# Antibody swaps against [ribosomal protein bS18]-alanine N-acetyltransferase

The target, [ribosomal protein bS18]-alanine N-acetyltransferase from Eubacteriales (possibly one domain): MTACEIRLMKEEDVPQVAAIEREAISPPWSEQSFLESLVLPHTLFLVAETEGEISGYCCCYRSLEEGEITNVAVRRKLRGRGIGEALLRELFRIGASEGIEAYTLEVRVSNETAIRLYGKLGFESAGIRKNFYEKPREDACIMWKR

The starting Fv, its heavy (H:) and light (L:) chains each numbered sequentially: VH: QVQLQESGPGLVKPSETLSLTCTVSGFSLILRDVHWVRQAPGKGLEWLGVIRVMGITDYNTPFTSRLTISVDTSKNQFSLKLSSVTAADTAVYYCARFSPSSKDHWGQGTLVTVSS VL: EIVLTQSPDFQSVTPKEKVTITCRASQSVDKVLHWYQQKPDQSPKLLIKHASTLQSGIPSRFSGSGSGTDFTLTINSLEAEDAATYYCQQMYYDPPTFGQGTKLEIK

Here is the predicted structure of the unmutated complex.
């Protein structure tokens, strides 16, 4: 944890963020998608920087008192070190100061590690979306946090 | 502060396309979790479909071949198009924002009558 | 698709009575069941979210309970303004579905 800095994403982070997205998410966002989203007024995009490189990121879209977390990923070689938790806790801290009162997200039902982390962070199940993901095809668990 | 308001022609001829607009104020269209629901006279509520974050749409099965839901961010508008309408499509049409939080927002509804 | 069956379809009620409306889901929807009130010529109004969470601005005479497949909306001391049609809605599975409605009228 001491080597990890959580901060707002910058345009210069996008190449590394997109590389992480490609290894962690199917199908991945493009660099162009990140750039277009990053400049929007209602986004809270964070990165974790470890020893000068981007270790992970999360993306949240804000509408009034609600945030939708669309992406959370950590570089594969750096998983299991609490980076994802650190990203989300900082997101919640910043979000609270900006008036966000609740968050939602989707996660593959097979992703037990992520579901356990979200449960630890106060998320609860809010539904199942059949065949939500592709490659492989899989249901999503919808979760929300107040 | 959040408002949704449906608009469009109140009368549509059979076999034509019903076209409605939901105008939104008080929240960003980037968060596009807007649902369409209808209610035939004297009947219950029927969910039609949703447009979600990133523009992903999901339609109720009976409507998948006839329904298109879209967004125009430059006008803060969501749109519904239902093709090949019949008298069975006569209803009050609502746009609504449902969320996992405690807040819901419904438009006032607009009656669309399908008649020759 | 998840079918929600409400009971009763219609009830004529006296003010100050306790009223109970039930909603049964064709399979478990966990706690993701909501209750709406709709008065004539108005859009639906959310009363209860997630089975039991009373919404802001809704009188405390309204309460909800249940999980899984069996849910109940209770009005503890009915008032004349509560004459309306009530719907349950599940959002646990796609597509979201509504019960057929329960109409309450004042005697």
């Amino acid at each position: 944890m001491t080597a990890c800095e959580i901060r707002l994403m910058k345009e210069e982070d996008v190449p590394q963020v997109a590389a992480i997205e490609r290894e962690a998410i199917s199908p991945p966002w493009s660099e162009q998608s990140f750039l277009e989203s990053l400049v929007l007024p209602h986004t809270l995009f964070l990165v974790a920087e470890t020893e000068g490189e981007i270790s992970g990121y999360c993306c949240c879209y804000r509408s009034l008192e609600e945030g939708e977390i669309t992406n959370v990923a950590v570089r594969r070689k750096l998983r299991g070190r609490g980076i994802g938790e650190a990203l989300l806790r900082e997101l919640f801290r910043i979000g609270a100061s900006e008036g966000i009162e609740a968050y939602t997200l989707e996660v593959r039902v097979s992703n037990e590690t992520a579901i356990r982390l979200y449960g630890k962070l106060g998320f609860e199940s809010a539904g199942i979306r059949k065949n939500f993901y592709e490659k492989p095809r899989e249901d999503a668990c919808i979760m929300w946090k107040r | 502060q959040v408002q949704l308001q449906e608009s469009g022609p109140g009368l549509v001829k059979p076999s034509e396309t019903l076209s409605l607009t939901c105008t939104v104020s008080g929240f960003s269209l980037i968060l596009r979790d807007v649902h369409w629901v209808r209610q035939a006279p004297g009947k219950g509520l029927e969910w039609l479909g949703v447009i979600r974050v990133m523009g992903i749409t999901d339609y109720n099965t009976p409507f998948t071949s006839r329904l298109t839901i879209s967004v125009d961010t430059s006008k803060n508008q969501f749109s519904l198009k239902l093709s090949s309408v019949t008298a069975a499509d006569t209803a009050v049409y609502y746009c609504a924002r449902f969320s996992p939080s405690s807040k819901d927002h419904w438009g006032q509804g607009t009656l669309v009558t399908v008649s020759s | 698709e998840i079918v929600l069956t409400q009971s009763p379809d219609f009830q004529s009620v006296t003010p100050k009575e306790k009223v109970t409306i039930t909603c049964r889901a064709s399979q478990s929807v966990d706690k993701v069941l909501h209750w709406y009130q709709q008065k004539p010529d108005q859009s639906p109004k959310l009363l209860i979210k997630h089975a039991s969470t009373l919404q802001s601005g809704i009188p405390s005479r309204f309460s909800g309970s249940g999980s899984g497949t069996d849910f109940t909306l209770t009005i503890n001391s009915l008032e004349a303004e509560d004459a309306a049609t009530y719907y349950c809605q599940q959002m646990y599975y796609d597509p979201p579905t509504f019960g057929q409605g329960t109409k309450l009228e004042i005697k």

Every structure and outcome here is a computed prediction, with nothing measured in a lab.

## Candidate 1: H:Arg52 to Lys

H:Arg52, in CDR-H2, lies near the like-charged target Arg129. What does lysine do here?

Result: The predicted effect is negative. The like charges remain close, while H:Pro100 leaves target Thr104 and L:Tyr92 loses a hydrogen bond to target Arg129, which may explain the decline.

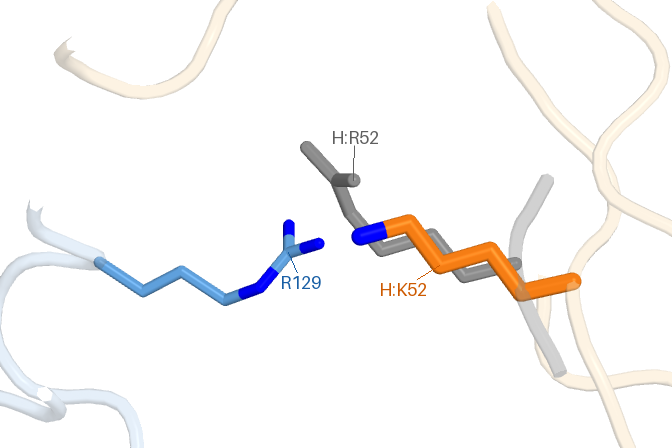
H:Arg52 to Lys beside target Arg129, with the old side chain gray, the new one orange and the target blue. Each close-up shows one of several predicted models, with close polar atoms joined by dashes; a bond that most other predictions lack is treated as absent in the text.

## Candidate 2: H:Arg32 to Asn

In CDR-H1, H:Arg32 has no consistent target partner. How does asparagine compare?

Result: It scores about the same and is set aside. Its new hydrogen bond to target Ser63 apparently adds little.

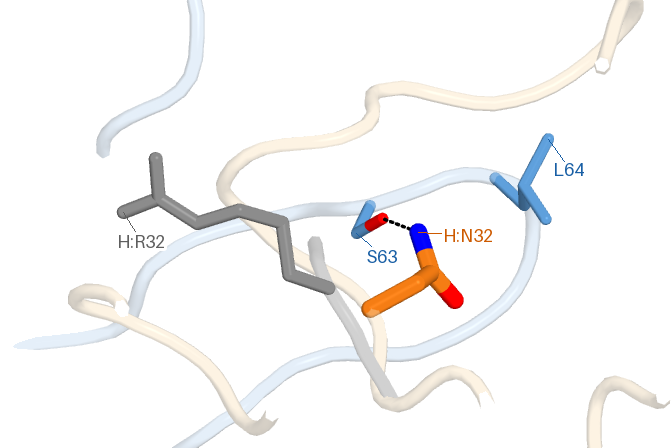
H:Arg32 to Asn near target Ser63 and Leu64, with the old binder overlaid on the new pose.

## Candidate 3: L:Tyr92 to Lys

L:Tyr92, in CDR-L3, rests against target Gly127 and Ile128, pairs backbones with Ile128 and hydrogen-bonds to Arg129. What happens with lysine?

Result: This candidate is predicted to bind far worse. It cannot be placed reliably on the target; perhaps a flexible, charged chain poorly replaces a flat ring against this strand.

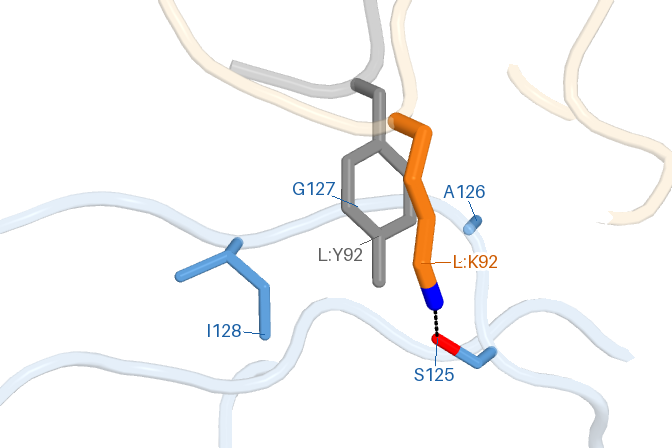
L:Tyr92 to Lys beside target Ser125 through Ile128.

## Candidate 4: L:Tyr92 to Trp

What if tryptophan replaces that tyrosine against target Gly127 and Ile128?

Result: Predicted binding is essentially unchanged, so tyrosine stays. Tryptophan keeps the backbone pairing and extends over target Ser125 and Ala126, while gains and losses elsewhere may cancel.

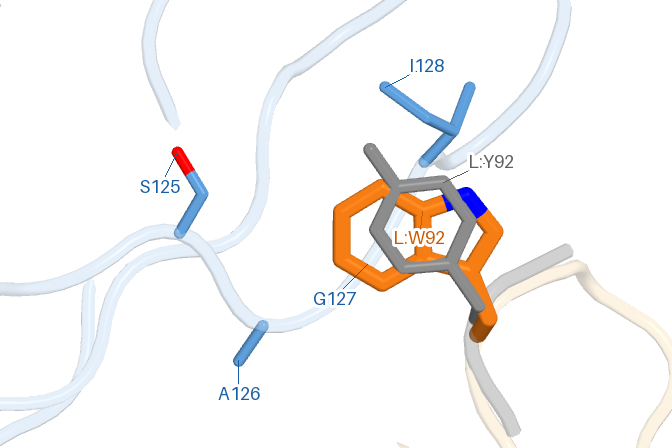
L:Tyr92 to Trp beside target Ser125 through Ile128.

## Candidate 5: H:Ile30 to Arg and H:Pro100 to Lys

H:Ile30 (CDR-H1) touches target Tyr61, and H:Pro100 (CDR-H3) touches target Thr104. What follows when both become positively charged?

Result: The pair is far inferior by the score. No dependable binding arrangement emerges. Burying charge at nonpolar contacts may be costly, but neither swap can be singled out.

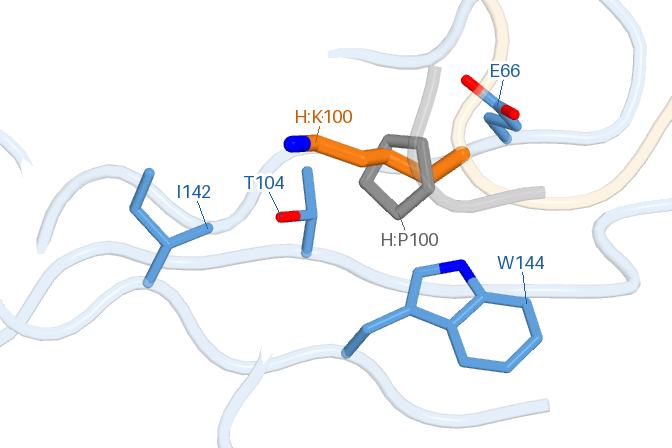
H:Pro100 to Lys with target Glu66, Thr104, Ile142 and Trp144.

## Candidate 6: H:Leu29 to Gly

H:Leu29, in CDR-H1, makes no lasting contact with the target. What does removing its side chain do?

Result: The candidate is predicted to bind better and becomes the best design so far. Glycine has no steady partner either, but H:Ile30 and H:Arg32 gain backbone hydrogen bonds to target Ser63, and H:Leu31 meets target Leu64. Its flexibility may let the loop settle, outweighing contacts lost elsewhere.

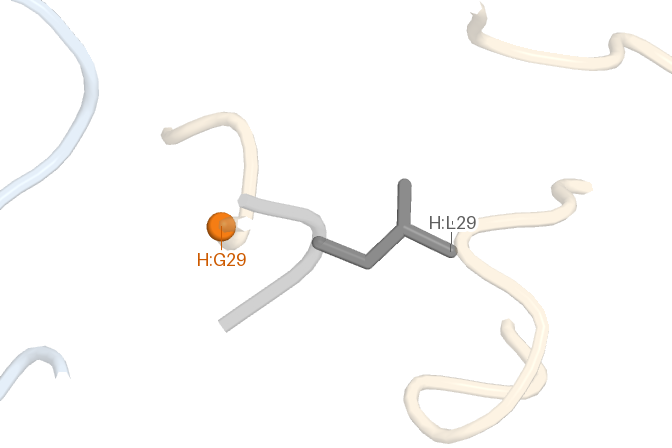
H:Leu29 to Gly, with the old binder overlaid on the new pose and no target residue near enough to draw.

## Candidate 7: L:Tyr92 to Trp

With H:Gly29 in place, L:Tyr92 covers target Ala126 through Ile128. How does tryptophan fare now?

Result: The score is about level, and the swap is dropped. The larger ring reaches target Ser125, but L:Val32 leaves target Ala126, possibly an even trade.

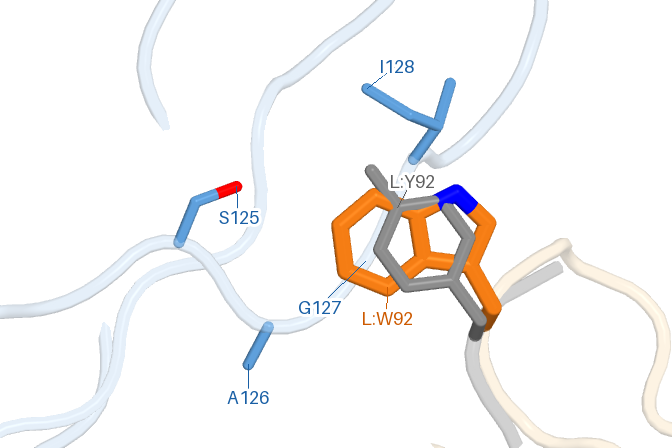
L:Tyr92 to Trp along target Ser125 through Ile128.

## Candidate 8: H:Pro100 to Tyr

H:Pro100 now sits against target Trp144. What is the effect of tyrosine?

Result: Superior by the score, this becomes the best design so far. Tyrosine touches target Trp144 and Ala126 and hydrogen-bonds to Glu124. The gain could reflect those contacts, or simply freeing CDR-H3 from proline's rigid backbone.

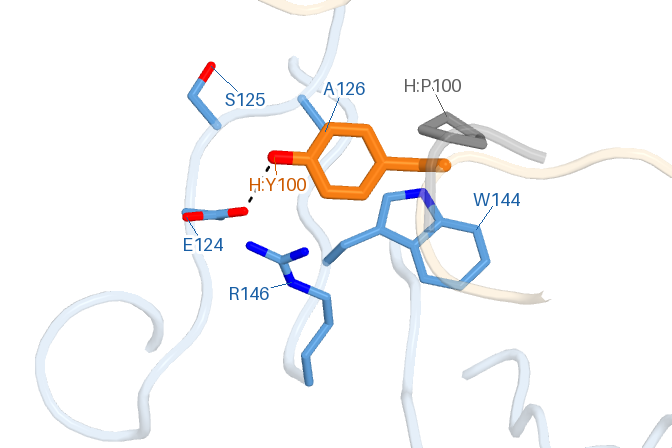
H:Pro100 to Tyr with target Glu124, Ala126, Trp144 and Arg146.

## Candidate 9: H:Tyr100 to Arg and L:Asp94 to Glu

H:Tyr100 contacts target Glu124, Ala126 and Trp144, while L:Asp94 (CDR-L3) forms a salt bridge with target Arg129. How do arginine and glutamate compare?

Result: A weaker binder is expected. L:Glu94 keeps the bridge. H:Arg100 contacts target Ala126 and Ile142, but loses Glu124 and Trp144 and approaches Arg129. Repulsion and lost Trp144 packing are plausible causes, though the swaps are not separated.

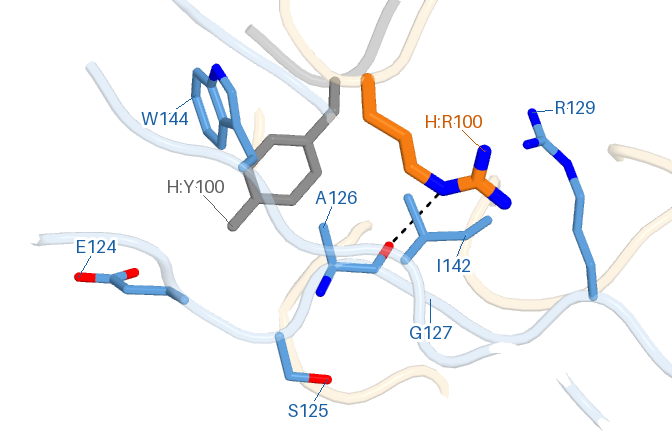
H:Tyr100 to Arg with target Glu124, Ala126, Arg129, Ile142 and Trp144.

## Candidate 10: H:Ile30 to Phe

H:Ile30 hydrogen-bonds through its backbone to target Ser63. What does an aromatic side chain change?

Result: The predicted effect is neutral, and isoleucine remains. Phenylalanine adds contact with target His42 and Ser63 and keeps the bond, suggesting that the backbone matters more here.

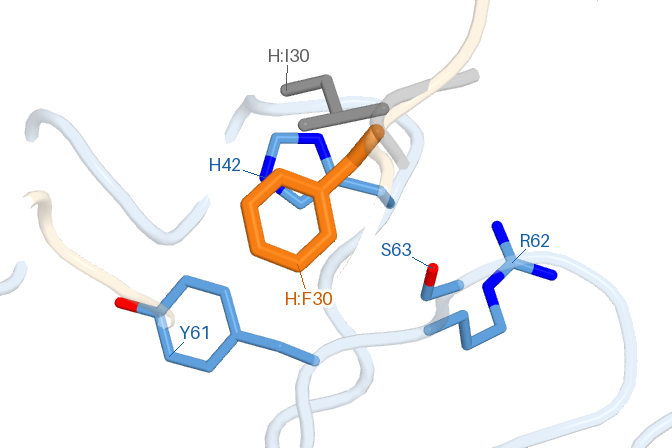
H:Ile30 to Phe among target His42, Tyr61, Arg62 and Ser63.

## Candidate 11: H:Arg97 to Glu and L:Met91 to Gly

H:Arg97 (CDR-H3) forms salt bridges with target Glu65 and Glu66, touches Leu64 and bonds to the Ser63 backbone. L:Met91 (CDR-L3) grazes target Ala126. What do these swaps do together?

Result: The design is predicted to bind worse. H:Glu97 loses arginine's contacts and sits near target Glu66, where repulsion is likely, and H:Tyr100 leaves target Glu124 and Ala126. L:Gly91 remains peripheral, but could contribute by loosening its loop.

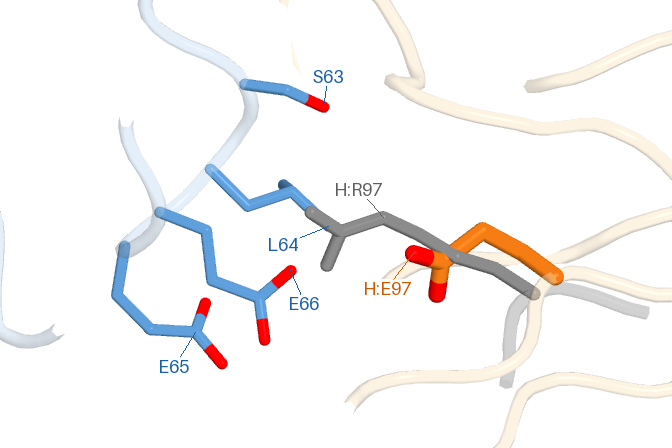
H:Arg97 to Glu beside target Ser63 through Glu66.

## Candidate 12: H:Val53 to Leu and L:Thr53 to Glu

H:Val53 (CDR-H2) touches target Glu68, and L:Thr53 (CDR-L2) has no regular partner. How do leucine and glutamate fare?

Result: The predicted effect is positive, and both swaps join the best design so far. H:Leu53 additionally reaches target Tyr61, L:Glu53 forms a salt bridge with target Arg146, and H:Met54 meets target Trp29. Hydrophobic packing, charge pairing or both may be responsible.

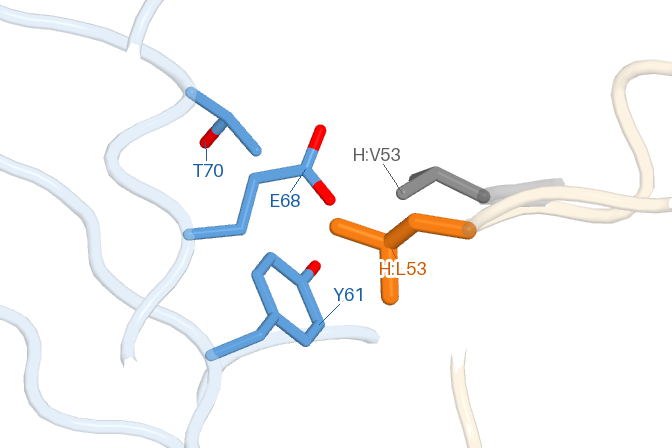
H:Val53 to Leu with target Tyr61, Glu68 and Thr70.

## Candidate 13: H:Arg97 to Leu

H:Arg97 lies against target Leu64 and pairs with Glu65 and Glu66. What happens with uncharged leucine?

Result: The score hardly moves, and arginine is retained. Leucine makes no steady contact, but CDR-H1 contacts shift, with H:Ser28 bonding to target Arg62 and Leu64, perhaps in compensation. The salt bridges therefore seem dispensable.

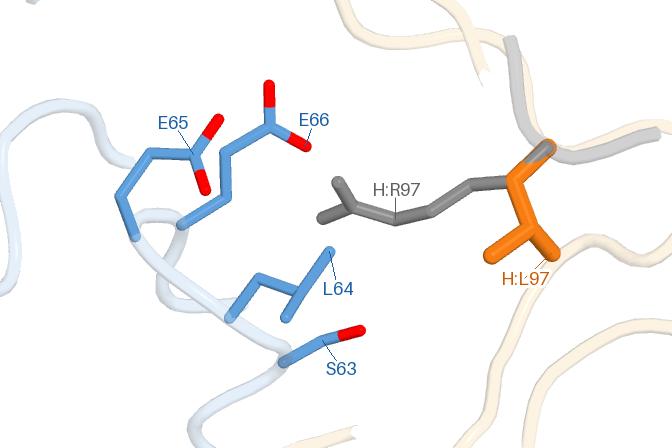
H:Arg97 to Leu beside target Ser63 through Glu66.

## Candidate 14: L:Tyr92 to Trp

L:Tyr92 still lies along target Ala126 through Ile128. What does tryptophan do in this background?

Result: Similar binding is predicted, so tyrosine stays. Tryptophan again adds target Ser125 and preserves the backbone pairing with Ile128. Either ring seems sufficient.

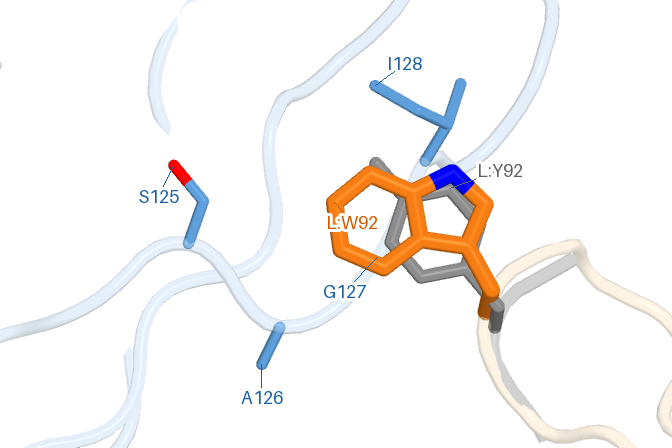
L:Tyr92 to Trp against target Ser125 through Ile128.

## Candidate 15: H:Tyr100 to Val

H:Tyr100 hydrogen-bonds to target Glu124 and touches Ala126, Trp144 and Arg146. How does the smaller valine compare?

Result: The two are about equal by the score, and tyrosine is kept. Valine retains only the contact with target Trp144, suggesting that the earlier gain owed more to removing proline than to tyrosine's extra contacts.

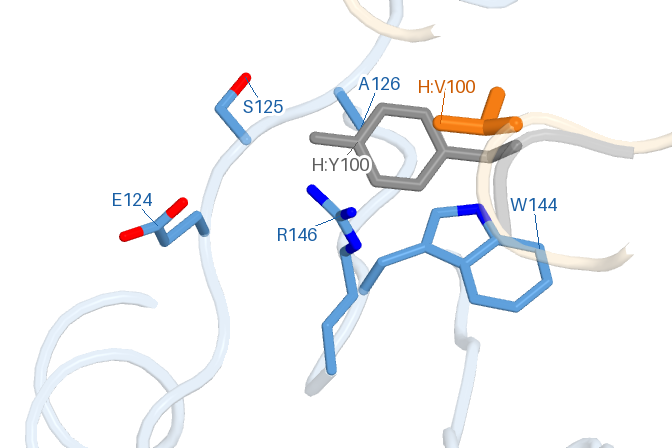
H:Tyr100 to Val with target Glu124, Ala126, Trp144 and Arg146.

## What this target wants

Candidate 12 is the best overall and is predicted to bind far better than the start. It carries H:Leu29 to Gly, H:Val53 to Leu, H:Pro100 to Tyr and L:Thr53 to Glu.

Its sequence: VH: QVQLQESGPGLVKPSETLSLTCTVSGFSGILRDVHWVRQAPGKGLEWLGVIRLMGITDYNTPFTSRLTISVDTSKNQFSLKLSSVTAADTAVYYCARFSYSSKDHWGQGTLVTVSS VL: EIVLTQSPDFQSVTPKEKVTITCRASQSVDKVLHWYQQKPDQSPKLLIKHASELQSGIPSRFSGSGSGTDFTLTINSLEAEDAATYYCQQMYYDPPTFGQGTKLEIK

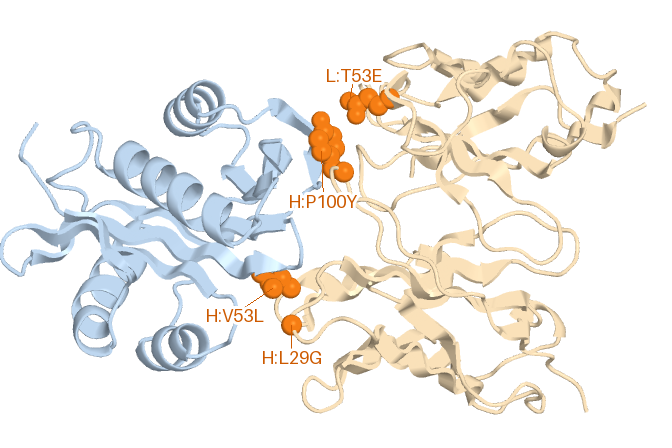
The final complex, with the target pale blue, the binder pale orange and the changed side chains as orange spheres.

The predictions favor an aromatic ring at L:92, where the backbone pairs with target Ile128, and an uncharged residue such as tyrosine or valine at H:100, against target Trp144. They favor glycine at H:29, with the neighboring backbone bonded to target Ser63. As a pair, they also favor leucine at H:53 against target Tyr61 and glutamate at L:53 facing target Arg146. At H:97, arginine and leucine serve about equally.

They disfavor lysine at L:92 or H:52, and proline at H:100. On the less certain evidence of paired swaps, they also argue against positive charge at H:30 or H:100, and against negative charge at H:97, beside target Glu66.